Shaping a nanobody to the helix and strand of a BON domain

A binder at this site had to cover oily side chains, accommodate the charges beside them and satisfy the backbone of a neighbouring strand. The target was a BON domain-containing protein from Pseudonocardia sp., possibly one domain of a longer chain, and the binder was a nanobody.

Target sequence: MSERYDPDAGRDPRREALDIETAVGVALGRNTRLHGHRITATAGPEGLLTLTGTVATQALRKEVELTCWTLPGVWTLHDELVVGRSTPHVPVRGAAS

Starting nanobody: QVQLQESGGGLVQAGGSLRLSCAASGSTSSIDIMGWYRQAPGKEREFVAGIDDDGLTTYADSVKGRFTISRDNDTVYLQMNSLKPEDTAVYYCAAAVLVDRVSYIYKSYWGQGTQVTVSS

In silico complex, binder last:
Amino acid sequence: MSERYDPDAGRDPRREALDIETAVGVALGRNTRLHGHRITATAGPEGLLTLTGTVATQALRKEVELTCWTLPGVWTLHDELVVGRSTPHVPVRGAAS
Amino acid sequence: QVQLQESGGGLVQAGGSLRLSCAASGSTSSIDIMGWYRQAPGKEREFVAGIDDDGLTTYADSVKGRFTISRDNDTVYLQMNSLKPEDTAVYYCAAAVLVDRVSYIYKSYWGQGTQVTVSS
Repeated sequence: MSERYDPDAGRDPRREALDIETAVGVALGRNTRLHGHRITATAGPEGLLTLTGTVATQALRKEVELTCWTLPGVWTLHDELVVGRSTPHVPVRGAAS
Repeated sequence: QVQLQESGGGLVQAGGSLRLSCAASGSTSSIDIMGWYRQAPGKEREFVAGIDDDGLTTYADSVKGRFTISRDNDTVYLQMNSLKPEDTAVYYCAAAVLVDRVSYIYKSYWGQGTQVTVSS
């Protein structure tokens, strides 16, 4: 029988989850366009990565998806991010000075 | 049921160039992300380059400035310039396909790989 061994077989799932979540944090932290966004990544079984949080635009959501997809150990991406529009910070009304 | 077929690998001298191609078939919807990974003997698979359906790209630091990913629909290309012996690896095409639009679930699909060998 030829070796169809999955080299990750038998790995501790909890350690793998921590490794993936750490890698996500590093990768997202390197992207300055995501500064100020709160994104949580939770690793599940069989390479599942679930993303939660809010990003300001659909373009940023796609950046997060691409970044996470590139990480080792991610086979299924469950994107639960919410695209939130920036609430217009109306700097001043009555002071329209 | 997405199938990926790579081509363009081969033997090249250091400093040379190669262009890899990968065609995807079997998907009823457009493929959201396509990319390239590589694995040298005895090493873990590493990301090389990725591109989404809007043309957003990302590259591994080790290939920035030398490799260019591009895409025409469901065909992805990797132009590899200034090749070094450390670029020697099996290069795998990969795709992320949205398989559940309600829950935004993406699954990864892989090709069988194409060998790139860079001799000094």

All structures and binding effects here came from computation, not measurement. Residues are numbered sequentially along each chain, without an antibody numbering scheme.

In the starting model, the nanobody's CDR1, CDR2 and framework covered a target helix bearing K62, E65, L66, W69 and T70, while CDR3 paired with the target backbone from W75 to D79. Each round made replacements in the nanobody and was compared with the template, the best design so far.

The first round, A94V/I105F, enlarged two CDR3 residues: A94 had rested on target W69 and I105 on target H78. The variant scored far below the template and had no reliable pose. Crowding at either position was plausible, but the two could not be separated.

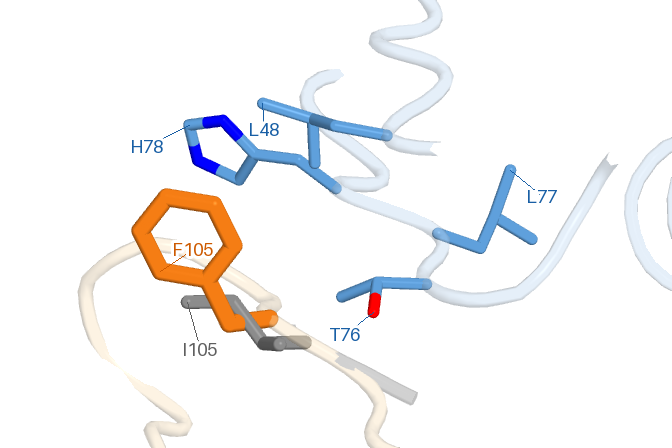
I105F beside target L48, T76, L77 and H78, with the old side chain gray, the new one orange and target residues blue. Each close-up shows one of several predicted models, with close polar atoms joined by dashes; the text counts only contacts that most of the models share.

A94S/A95I changed the same alanine and its neighbour, which only grazed target W69. This pair was inferior by the score, and its placement was uncertain. A hydroxyl may have suited the indole poorly, or isoleucine may have been too bulky.

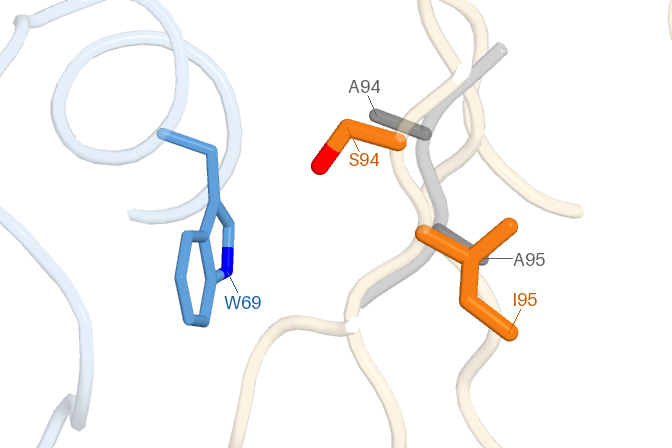
A94S/A95I near target W69.

Next came A96D/Y106S. A96 had touched target W69, while Y106 lay against target E65 and L77, hydrogen bonding to the former and to the latter's backbone. The pair was predicted to be severely damaging, and no dependable complex emerged. Burying a carboxylate and removing a large packing surface could each have been costly.

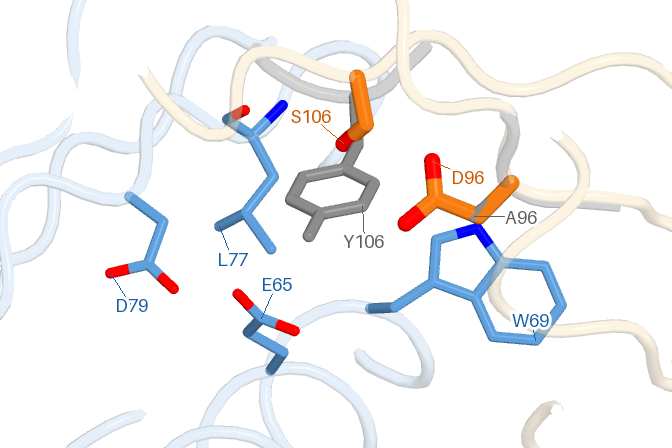
A96D/Y106S laid onto the template's pose, with target E65, W69, L77 and D79.

In CDR2, I51Q/L56T replaced an isoleucine that brushed target L66 and a leucine that lay across target E63 and L66. It fell far below the template in score, without a trustworthy pose. The polar replacements may have weakened the cover over L66 or the loop's own support.

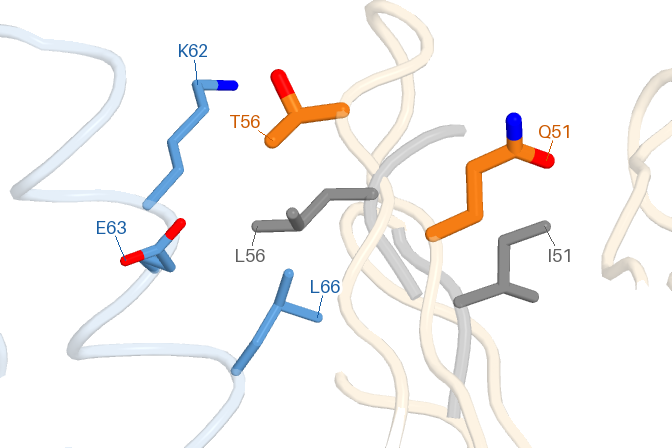
I51Q/L56T with target K62, E63 and L66.

D52N neutralized one of three consecutive aspartates, each salt-bridged to target K62. It was superior by the score and became the template. N52 hardly reached K62. Elsewhere, binder I33 gained contact with target E65, while binder Y37 left target T70 and binder D61 lost its salt bridge to target R30. Three carboxylates around one lysine had probably been excessive, so removing one may have eased their mutual repulsion.

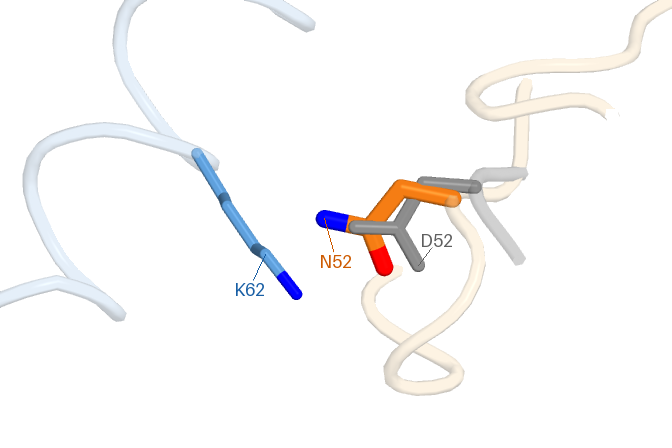
D52N beside target K62.

T58R/S103R followed. T58 had touched target L66, and S103 had met target H78 through packing and a backbone hydrogen bond. The pair was predicted to be advantageous, and both replacements were carried forward. R58 stretched over target L66 and T67 and hydrogen bonded to T70, while R103 kept the serine's contacts. Longer reach at 58 was a plausible explanation, though neither replacement was tried alone.

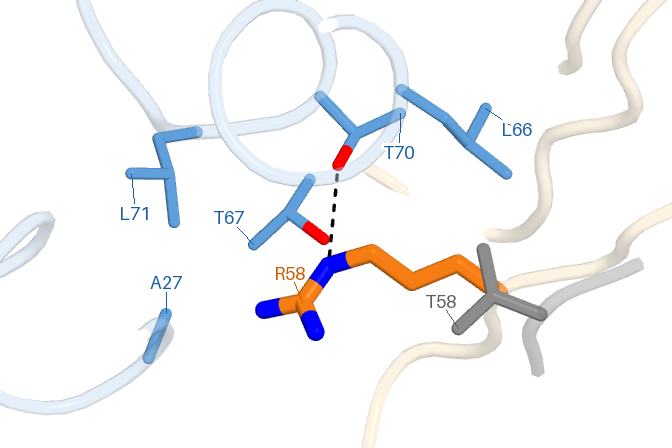
T58R with target A27, L66, T67, T70 and L71.

L56S/I105T put hydroxyl groups where aliphatic side chains had met target E63 and L66, and target H78, respectively. It scored below the template. T105 added a hydrogen bond to H78, but S56 left E63 and scarcely reached L66. Binder N52 bonded to the backbone of target K62, binder D54 lost its bridge to that lysine, and binder D32 approached the like-charged target E65. The new hydrogen bonds apparently did not repay these costs.

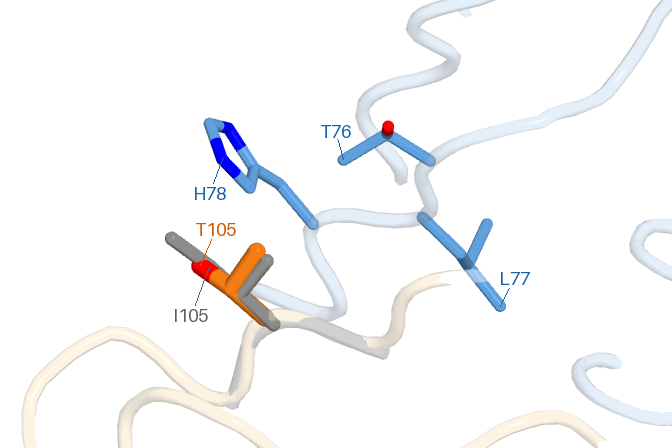
I105T beside target T76, L77 and H78.

I33V/A95S shortened the CDR1 residue spanning target E65, L66 and W69 and altered the alanine at the fringe of W69. By the score, it was greatly inferior. V33 lost only E65, and S95 remained peripheral, so the contacts did not explain so large a drop.

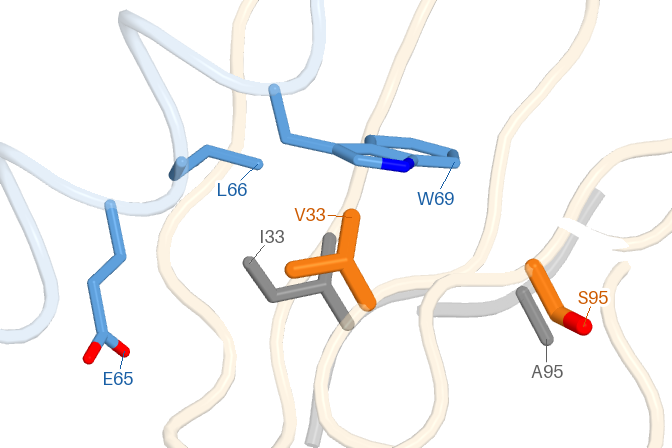
I33V/A95S with target E65, L66 and W69.

R103I/Y104N altered residues that touched target H78 and D79, respectively, and bonded to them through the backbone. The pair was predicted to be tolerated, with no clear gain, and the template stayed. Both backbone bonds survived. I103 stopped packing against H78, while N104 added a bond to the backbone of D79. The main chain seemed to matter most here.

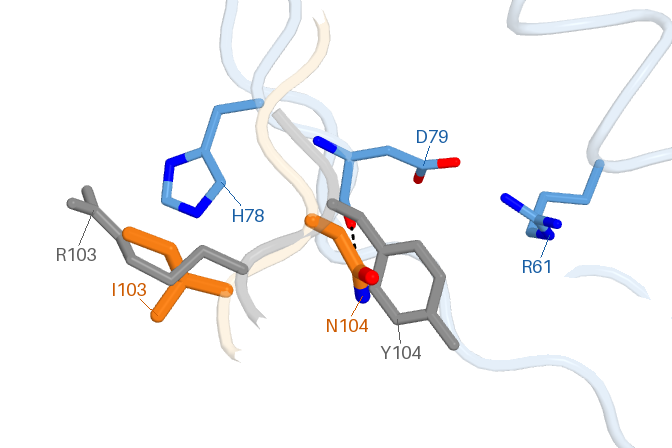
R103I/Y104N with target R61, H78 and D79.

G50K/S108R introduced two long cations. G50 had lightly touched target L66, while S108 had hydrogen bonded to target W69 and the backbone of W75. The score placed this variant far below the template. K50 reached target T70, and R108 bonded to backbone at target W69, L71 and P72. However, binder A94 lost target W69, I33 lost target E65, and R58 lost its bond to target T70. The added bulk probably disturbed the existing fit.

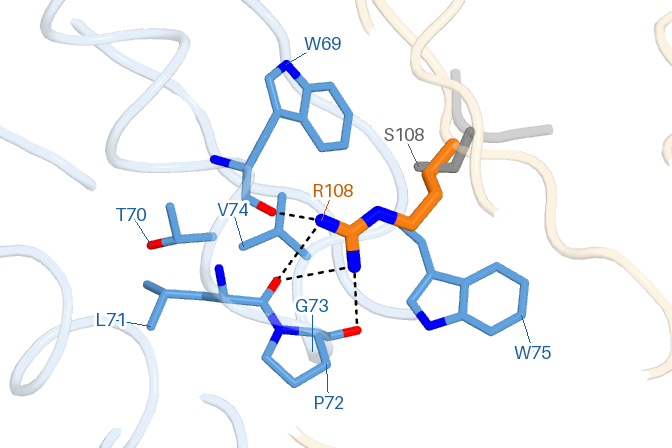
S108R with target W69, T70, L71, P72, G73, V74 and W75.

In N52F/Y104K, the asparagine had been at the edge of target K62 and L66, and the tyrosine had lain along target D79. The prediction was strongly damaging, with no settled pose. Since asparagine had been tolerated at 104, losing tyrosine seemed an insufficient cause. Phenylalanine may have crowded CDR2, or lysine may have been repelled by target R61.

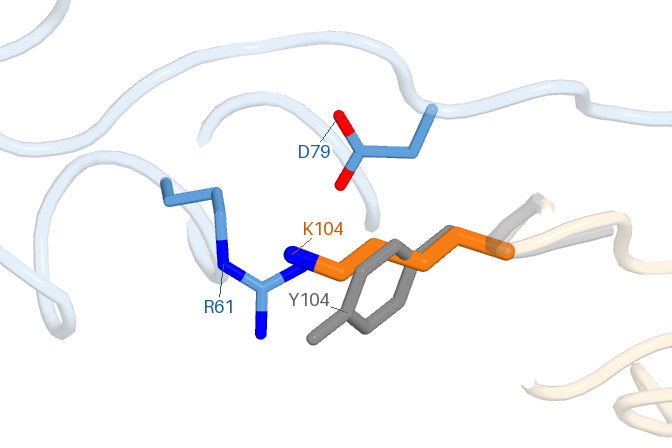
Y104K near target R61 and D79.

L56Y/S108Y placed aromatic rings where leucine had covered target E63 and L66 and serine had bonded to target W69 and W75. This variant was far inferior by the score and could not be placed confidently. As with arginine at 108, lack of room was a possibility, though Y56 could also have been responsible.

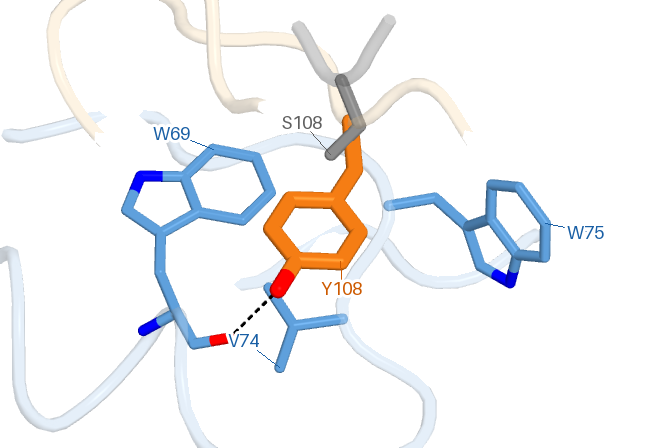
S108Y beside target W69, V74 and W75.

I33W/D53Y replaced the isoleucine on target E65, L66 and W69 and an aspartate bridged to target K62. It scored level with the template and was not kept. W33 retained L66 and W69, whereas Y53 made no lasting contact. Binder D32 took over from D53 and D54 at K62, and binder Y106 reached W69. Such rearrangements may have offset the losses.

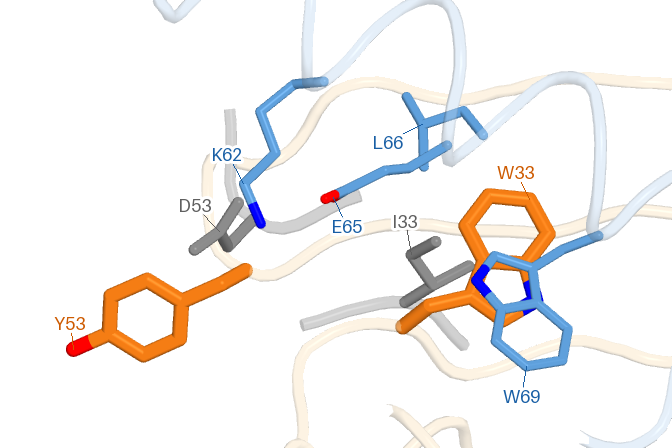
I33W/D53Y with target K62, E65, L66 and W69.

I33L/Y106L changed two residues that both met target E65, the tyrosine also pairing with target L77. The design scored above the template and replaced it. L33 kept all three helix contacts. L106 kept its packing and backbone pairing but gave up the hydrogen bond to E65, which was evidently dispensable. The leucines may have fitted more comfortably, although the contacts did not show why.

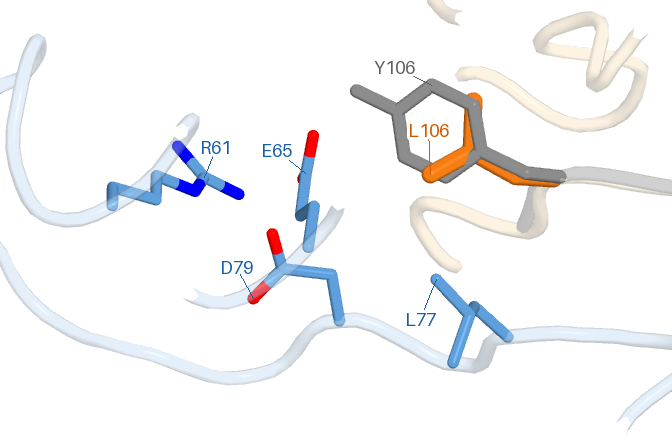
Y106L with target R61, E65, L77 and D79.

R58L removed the arginine that covered target L66 and T67 and bonded to T70. It was predicted to be neutral, so R58 remained. L58 packed against L66 and T70, suggesting that nonpolar contact could serve as well as the charge and hydrogen bond.

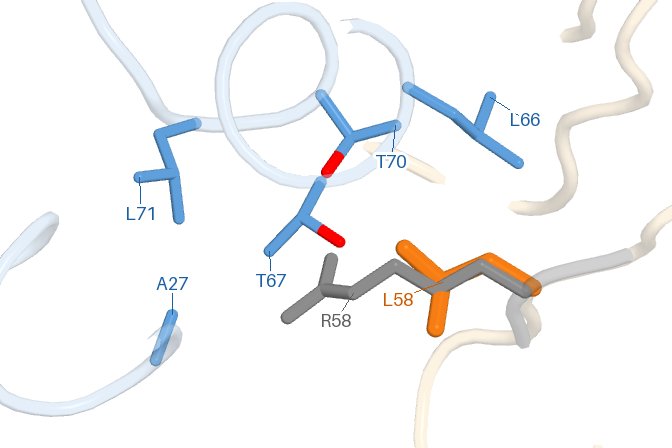
R58L with target A27, L66, T67, T70 and L71.

V99I enlarged a CDR3 residue with no persistent target contact. The score was essentially unchanged, and the template was retained. I99 also stayed clear of the target, which probably explained the indifference.

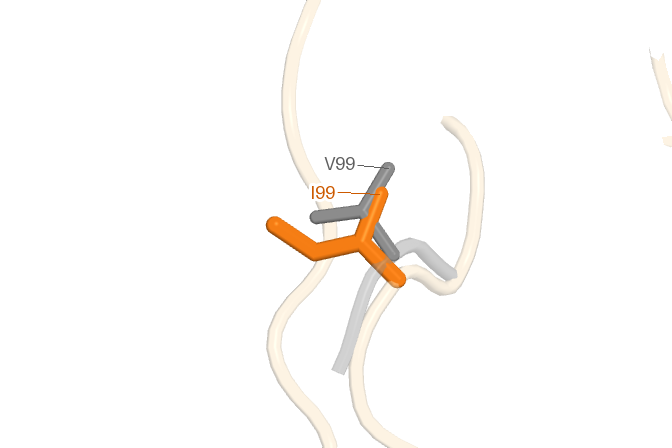
V99I, with no target residue close enough to be drawn.

The best design carried I33L/D52N/T58R/S103R/Y106L. It scored far above the starting nanobody, and its predicted interface was moderately confident.

Final nanobody: QVQLQESGGGLVQAGGSLRLSCAASGSTSSIDLMGWYRQAPGKEREFVAGINDDGLTRYADSVKGRFTISRDNDTVYLQMNSLKPEDTAVYYCAAAVLVDRVRYILKSYWGQGTQVTVSS

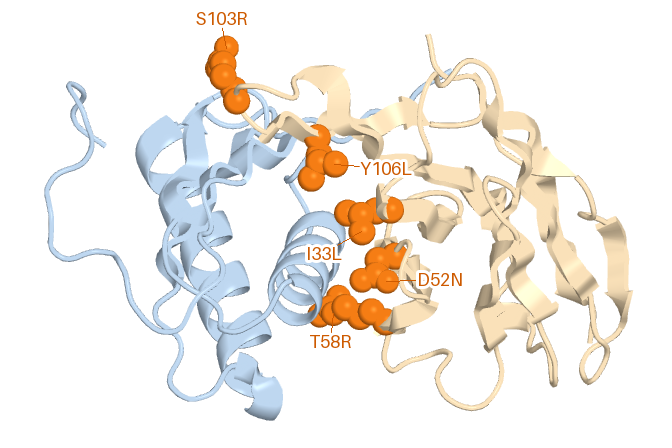
The final complex, with the target pale blue, the nanobody pale orange and side chains differing from the start as orange spheres.

For this target, the predictions favored nonpolar cover over L66 and W69, supplied by binder leucines at 33 and 56, alanines at 94 and 96, and arginine or leucine at 58. Near target K62, they favored neutral asparagine at binder 52 beside two aspartates. Along the target strand, they favored backbone pairing through binder 103, 104, 106 and 108, with some side-chain freedom at the first two, leucine at 106 and a small serine at 108. Binder Y37, F47, I105 and W110 completed the modelled interface. Variants with bulk at 50 or 108, polar residues at 56, or departures from alanine at 94 to 96 fared poorly, though always in paired replacements, so these remained tentative things to avoid.